Designing a minibinder for a COQ10 START domain protein

How can a small helical protein cover a greasy surface spread over strands, a proline-rich loop and a helix with polar groups at its edge? That is the problem posed by this site on a coenzyme Q-binding protein COQ10 START domain-containing protein from unclassified Deltaproteobacteria. All structures here are computed rather than measured, so read every effect on binding as a prediction.

Target sequence: MPRSVQTFEVFCSPADFQTVVLDVEKFGDFMDEVVSATIDEQTEDTLIASFVTETNIGGMQLKTEYTTKYTIKPGEVTWTLVSSPTLTKNEGRWLIEAGDDDDEAKVTYELELATNMPIPEPMQTLITDQLVKELADSFRNRAEELFG

Starting binder, 64 residues: MSPEIIELIFQIAILKPLLKRVKDPEDKEMVRKFLDELYEELKKLMKEDGDEEEFEKVIKIMED

A model of the two together, with the target as the first chain:
Amino acid sequence: MPRSVQTFEVFCSPADFQTVVLDVEKFGDFMDEVVSATIDEQTEDTLIASFVTETNIGGMQLKTEYTTKYTIKPGEVTWTLVSSPTLTKNEGRWLIEAGDDDDEAKVTYELELATNMPIPEPMQTLITDQLVKELADSFRNRAEELFG
Amino acid sequence: MSPEIIELIFQIAILKPLLKRVKDPEDKEMVRKFLDELYEELKKLMKEDGDEEEFEKVIKIMED
């Protein structure tokens, strides 16, 4: 399954943007669907975090739980799925490059998701494409709010 | 409510917002057709389980 990709510019430094994407315990402050985010383990170049997300559709609460392992390098954050009752793949990458000046970054966001639900592949692609667009907007807006 | 019914409700709940957000007409039609199939299967299973009244409540909730 191909990854969904978004490239965008953000008005903050690459280091500041990287700080935003790694501050996982703050994700609930700007993404309503994130119920909890807990750092399970952290080293200089790795981060293991557990998430609970919920979506309210028509008065019904749909919960998703997953644990993710991040690998951290300057300007690059990648992750893979550790475990989830419903996700079978959660892989992705932030590539965070210098923009035209010190207060600007060029960001590439990649995501590949799969679930154990019988959703046809074209539908899964559309879901992931839409999610990447929405998450990219959320992180860009958060970074500019904090550092812009 | 059976596990199969619950799974269909989750699938519909995941895919229904996609219909509003996807802008390409061909992609919208693909999503709509799949949703129609899921709604028909849900209706069939709930009727077989004797939950037809519950089906109407679920549909009303999902349309909001």
């Amino acid at each position: 399954m191909p990854r969904s990709v978004q490239t965008f510019e953000v008005f903050c430094s690459p280091a500041d943007f990287q700080t935003v994407v790694l501050d996982v315990e703050k994700f609930g402050d700007f993404m309503d669907e994130v119920v909890s985010a807990t750092i399970d383990e952290q080293t200089e170049d790795t981060l293991i975090a557990s998430f609970v997300t919920e979506t309210n559709i028509g008065g019904m609460q749909l919960k998703t739980e997953y644990t993710t392992k991040y690998t951290i390098k300057p300007g690059e954050v990648t992750w893979t799925l550790v475990s989830s009752p419903t996700l079978t793949k959660n892989e992705g990458r932030w590539l965070i490059e210098a923009g035209d000046d010190d207060d600007e970054a060029k960001v590439t966001y990649e995501l590949e998701l799969a679930t154990n639900m019988p959703i046809p592949e074209p539908m899964q692609t559309l879901i992931t494409d839409q999610l990447v667009k929405e998450l990219a907007d959320s992180f860009r807006n958060r970074a500019e709010e904090l550092f812009g | 409510m059976s596990p199969e019914i619950i799974e269909l409700i989750f699938q519909i709940a995941i895919l229904k917002p996609l219909l509003k957000r996807v802008k390409d007409p061909e992609d919208k039609e693909m999503v709509r057709k799949f949703l129609d199939e899921l709604y028909e299967e849900l209706k069939k299973l709930m009727k077989e389980d004797g939950d037809e009244e519950e089906f109407e409540k679920v549909i009303k909730i999902m349309e909001d």

The binder's first helix runs across the site, from target M60, L62 and P118 to L126, I127 and E134. Its second helix lies against target P120, P122, M123 and L126. Each step mutates the running best and is compared with it.

1. Do L18E and R21Y, both in the binder's first helix, damage the interface? Yes, binding likely suffers. L18 rests on target L126 and I127, while R21 lies against Q130 and forms a salt bridge with E134. The variant cannot be placed on the target reliably. Glutamate brings charge to a greasy patch and tyrosine cannot keep the salt bridge, so either could be responsible. The starting design stays.

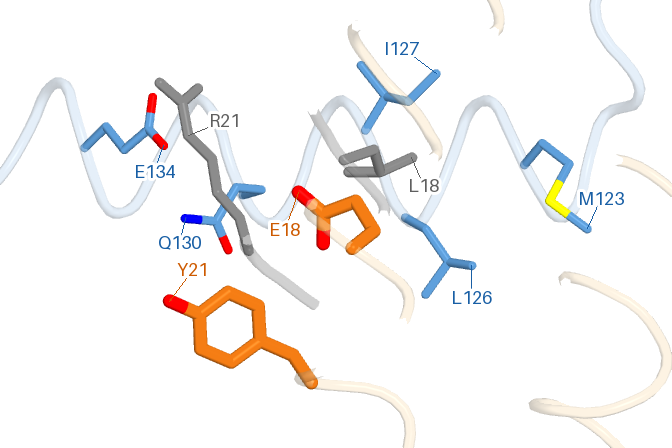
L18E and R21Y beside target M123, L126, I127, Q130 and E134, with old side chains in gray, new ones in orange and target residues in blue. These views use one predicted model apiece and draw its polar contacts as dashes; the text counts only contacts that most of the models share.

2. Should we worry about L18R on its own? Yes, binding is predicted to worsen, and it is dropped. The leucine's fit against target L126 and I127 gives way to an uncertain binding arrangement, even with R21 retained. Variants with either charge here have now lost ground, which suggests that this patch needs a nonpolar partner.

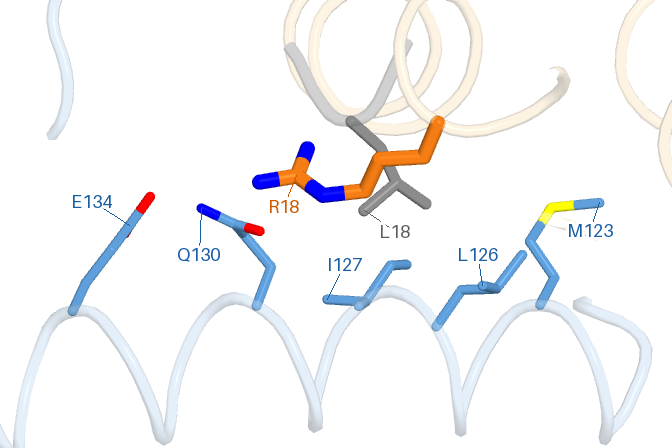
L18R with target M123, L126, I127, Q130 and E134.

3. Does I9L cost anything in binding? No, predicted binding holds. Both isomers sit on target M60 from the first helix. Nearby, binder E7 gains target M117, Q11 gains I119, I14 trades M117 for I127, and P17 leaves I57. These shifts appear to balance, and the running best keeps I9.

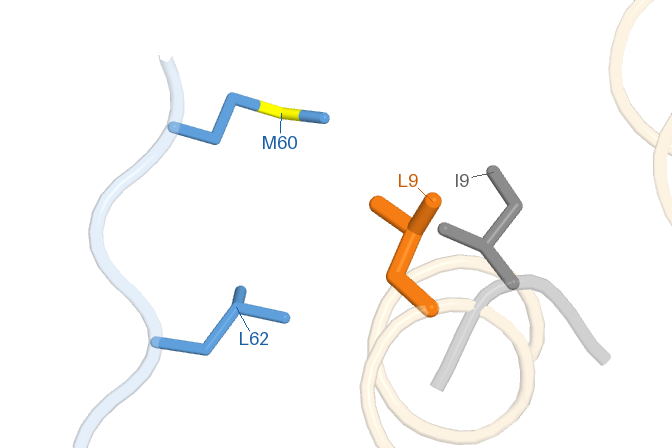
I9L with target M60 and L62.

4. Is there any benefit from D27T? None, it is a predicted liability and is discarded. D27 lies early in the binder's second helix, against target L126, and with threonine the complex has no dependable model. Threonine branches at its beta carbon, next to the backbone, which may unsettle the helix.

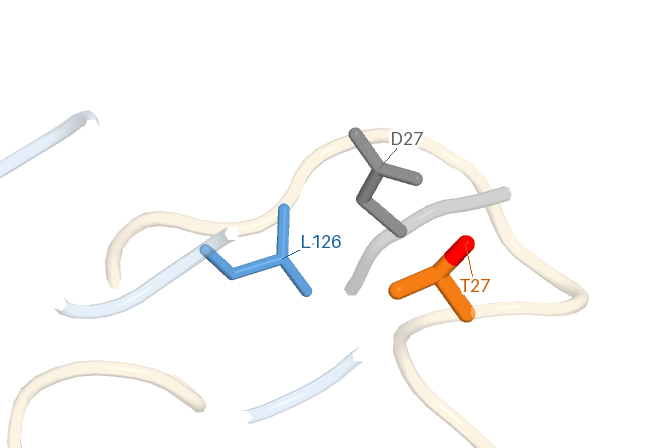
D27T with target L126.

5. Do E7R and F34L together harm the interface? Yes, binding likely weakens, and neither is kept. E7 in the first helix touches target P118, and F34 in the second covers P120 and M123. How the variant would sit is unclear. Losing a broad aromatic face is a plausible cause, but so is the charge reversal.

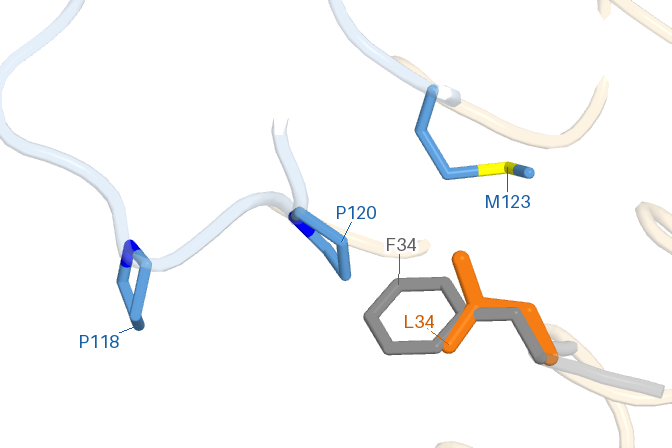
F34L, with the variant laid onto the earlier design's pose, beside target P118, P120 and M123.

6. Is P17S cause for concern? No, it should enhance binding, and it enters the running best. Proline leans on target I57, whereas serine only brushes it, and binder E7 picks up target M117. The benefit may come from the backbone: proline lacks the amide hydrogen needed for a helical hydrogen bond, and replacing it could let the first helix settle better.

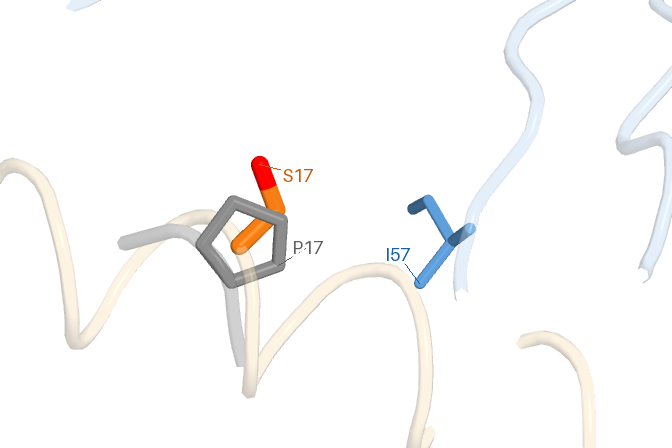
P17S with target I57.

7. Do we pay a price for S17M? No, binding is expected to hold. Methionine restores fuller contact with target I57, while binder E7 loses M117. A small polar residue and a long nonpolar one do about equally well, supporting the idea that removing proline is what matters. S17 stays.

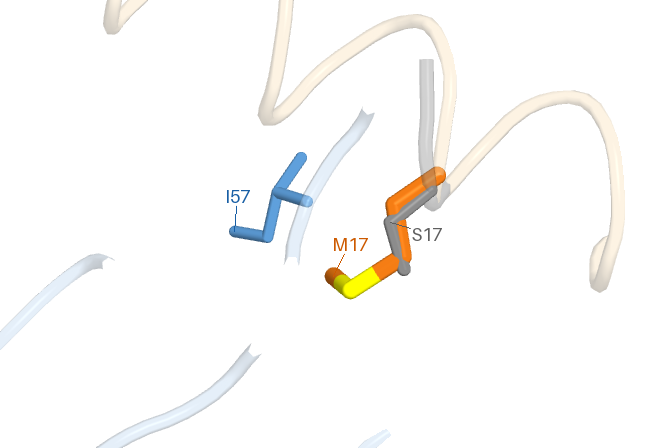
S17M with target I57.

8. Does D27I bring any advantage? None, predicted binding is far worse, and it is rejected. Isoleucine might seem a better neighbor than aspartate for target L126, yet no credible arrangement of the complex emerges. Like threonine it is beta-branched, so shape or poor helix formation may outweigh hydrophobicity here.

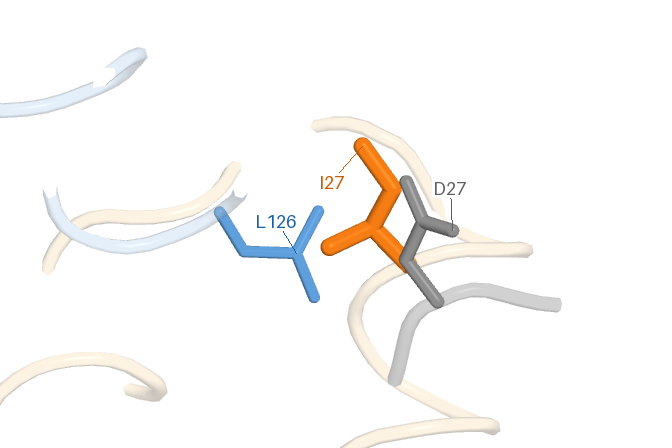
D27I with target L126.

9. Does Q11M damage the interface? No, it likely benefits binding, and it is carried forward. From the first helix, glutamine meets target M117 and P118. Methionine keeps both and also reaches I119. A flexible side chain without a polar amide probably suits this hydrophobic loop better.

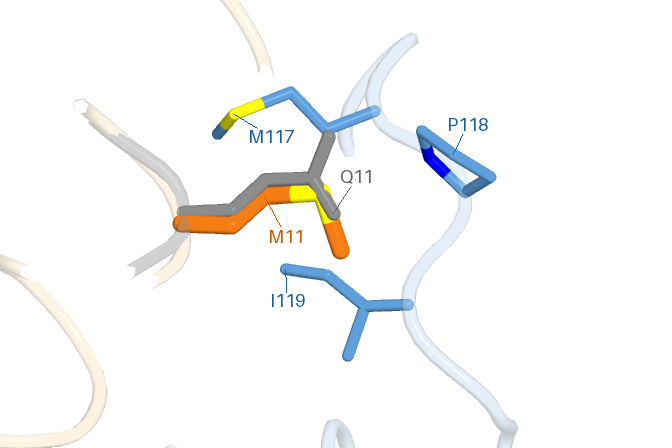
Q11M with target M117, P118 and I119.

10. Should M30V with M62I worry us? Yes, binding is predicted to decline, so both methionines stay. In the second helix, valine touches target L126 just as M30 does. In the third, binder M62 grazes target M60, and its replacement grazes G58 instead. These contacts explain little. Both mutations put beta branching into helices, but neither can be singled out.

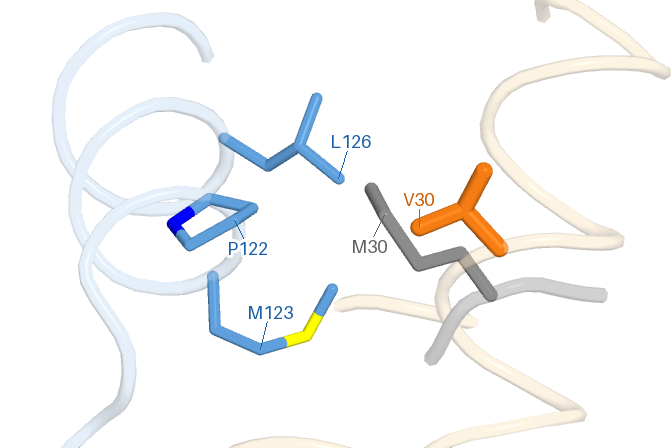
M30V with target P122, M123 and L126.

11. Does I14M cost any binding? Yes, the model predicts a loss, and I14 is retained. From the middle of the first helix, isoleucine bridges target L62 on a strand and M117 in the loop. Methionine gives up both and turns to I57. The compact, branched shape seems to fill this space better than a flexible chain.

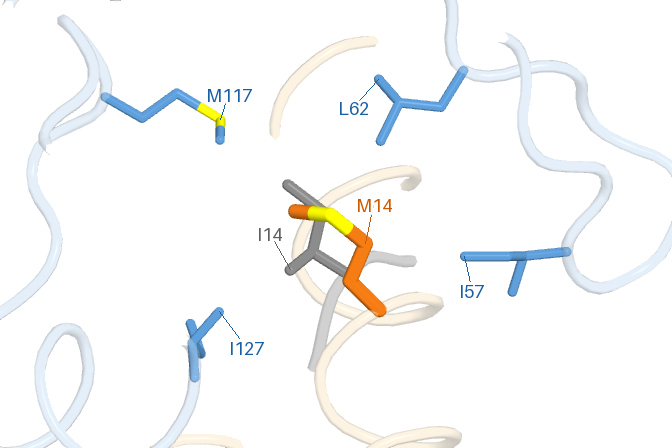
I14M with target I57, L62, M117 and I127.

12. Is anything gained from V22L with D27K? Yes, there is a predicted benefit, and both join the running best. Binder position 22, in the loop after the first helix, only skims target Q130 before and after. K27 keeps the contact with target L126 despite lying near the like charge of K133. Lysine's unbranched, helix-friendly chain may succeed where threonine and isoleucine do not, though L22 could also account for the gain.

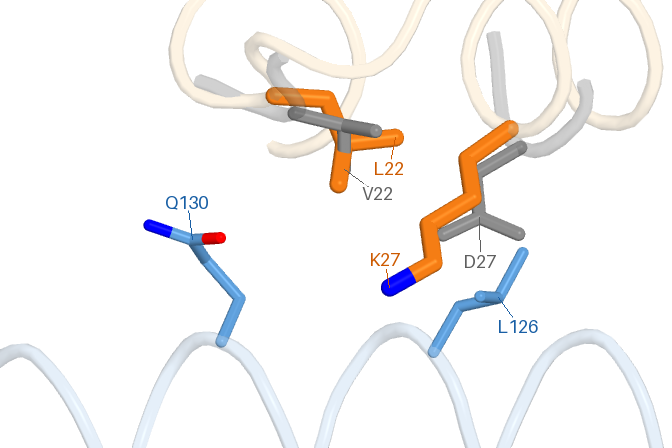
D27K and V22L with target L126 and Q130.

13. Do K16V and F34Y hurt the interface? No, they likely strengthen binding, and both are adopted. Binder position 16, in the first helix, has no lasting contact with the target in either form. Y34 covers target P120 and M123 as phenylalanine does, keeping a ring against the proline. The unchanged contacts do not reveal which mutation helps.

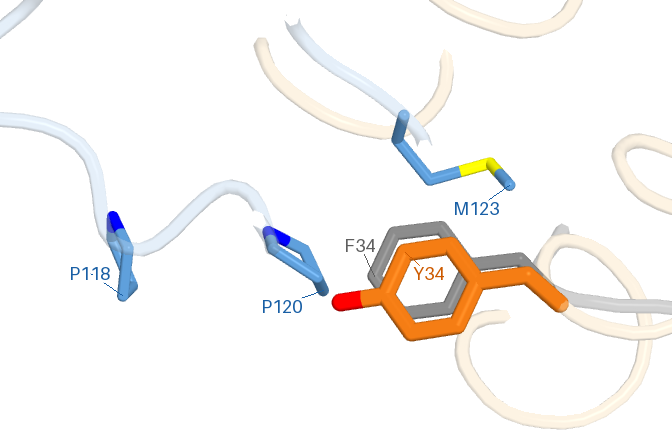
F34Y with target P118, P120 and M123.

14. Should we be wary of I5F, L15M and K23E together? No, they should improve binding, and all three go forward. M15 takes over leucine's place on target M123 and I127. Binder positions 5, in the first helix, and 23, in the loop, stay clear of the target. Methionine may mold better to the surface, or the others may act through the binder's fold or charge; the contacts cannot say.

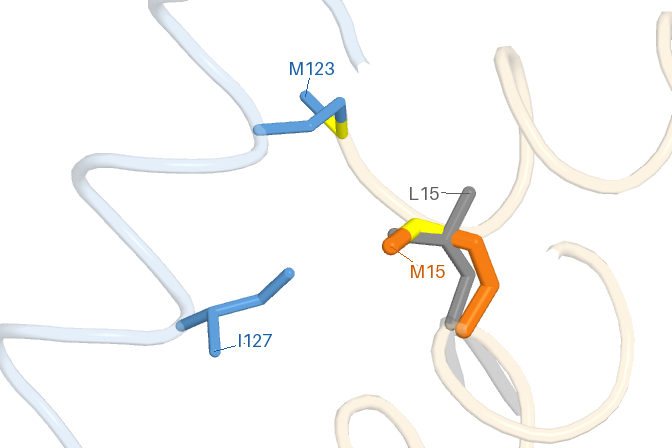
L15M with target M123 and I127.

15. Do I9V, K20N and M46A cost us anything? No, modeled binding is about the same, and the running best stands. The smaller V9 still reaches target M60, and binder I61 gains target G58. Binder positions 20 and 46, in the first and second helices, make no regular contact before or after. Position 9 appears to tolerate several aliphatic shapes.

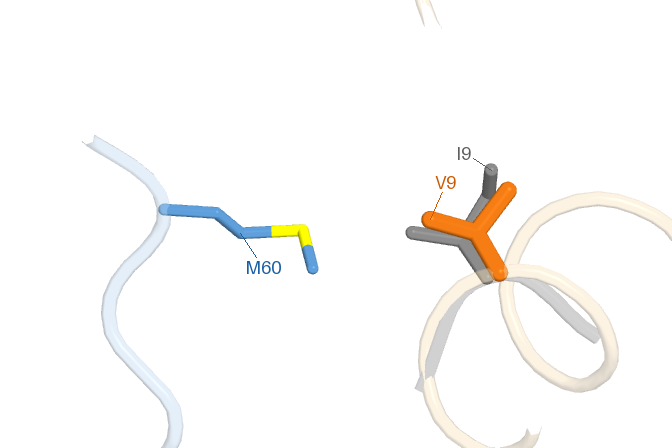
I9V with target M60.

16. Is there a benefit from A13I with D64A? Neither benefit nor harm is predicted, so they are set aside. In the first helix, A13 touches target I57, and isoleucine extends to L62 as well. Binder I61 and M62 gain target G58 and M60, respectively, but binder I9 loses M60. Position 64, at the binder's tail, remains out of contact. The extra bulk seems mainly to redistribute packing.

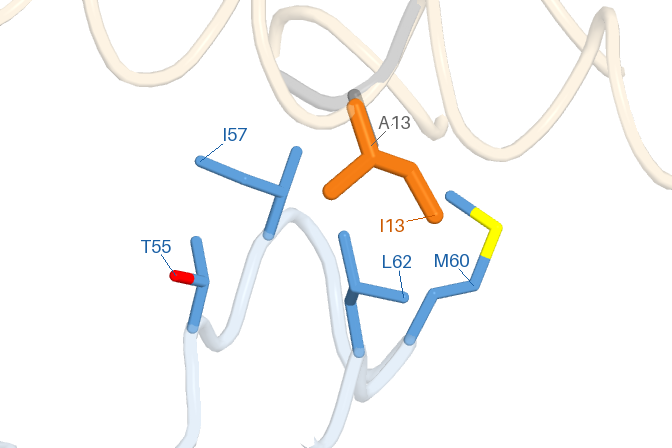
A13I with target T55, I57, M60 and L62.

17. Do D51S and K57I damage the interface? No, binding likely holds, and the running best is unchanged. Both positions are in the binder's third helix, and neither engages the target steadily before or after. That probably explains why removing these opposite charges matters so little.

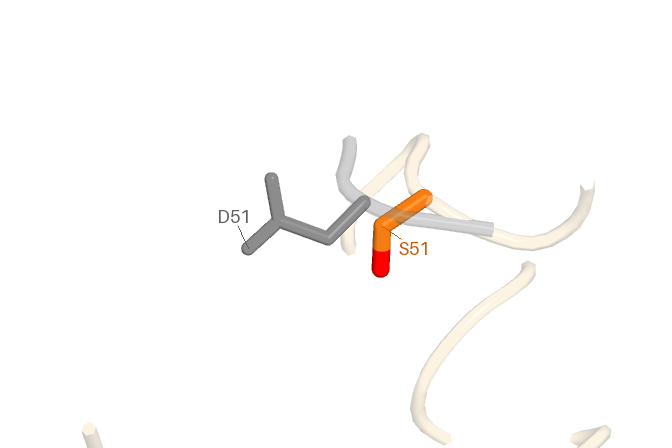
D51S, with no target residue close enough to be drawn.

18. Need we worry about A13I with K60R? No, they seem to leave predicted binding alone, and neither is kept. I13 again adds target L62 to I57, while binder position 60, in the third helix, stays positive and away from the interface. Binder L22, I61 and M62 gain contact with target Q130, G58 and M60, respectively. With two different partner mutations, filling out position 13 adds contact without a clear advantage.

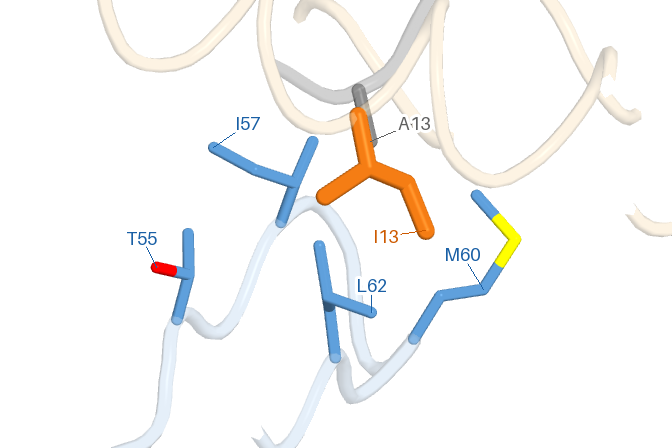
A13I with target T55, I57, M60 and L62.

The best design overall comes from step 14 and carries I5F, Q11M, L15M, K16V, P17S, V22L, K23E, D27K and F34Y. It is predicted to bind far better than the start, with a confidently modeled interface.

Final binder: MSPEFIELIFMIAIMVSLLKRLEDPEKKEMVRKYLDELYEELKKLMKEDGDEEEFEKVIKIMED

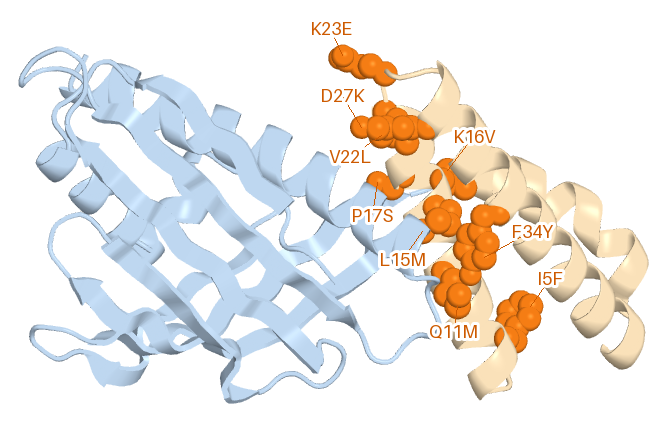
The whole final complex, with the target in pale blue, the binder in pale orange and side chains that differ from the start as orange spheres.

What does this target want from a binder? The predictions favor a largely nonpolar face along the first helix. Binder F10 covers target M60 and L62, M11 follows the loop from M117 to I119, and I14 fits among L62, M117 and I127. M15 meets target M123 and I127, and L18 lies on L126, I127 and Q130. At the polar edge, binder R21 keeps its salt bridge with target E134. Positions 9 and 13 accept aliphatic side chains of different sizes, and 17 accepts serine or methionine.

On the second helix, the favored design has K27 against target L126, M30 against M123 and L126, and an aromatic ring at 34 over P120 and M123. Support for these three, as for M15 and R21, comes from combined mutations, and F10 is never varied. The predictions argue against proline at binder position 17, charge at 18, methionine at 14 and beta-branched residues at 27, and they do not reward added contact for its own sake.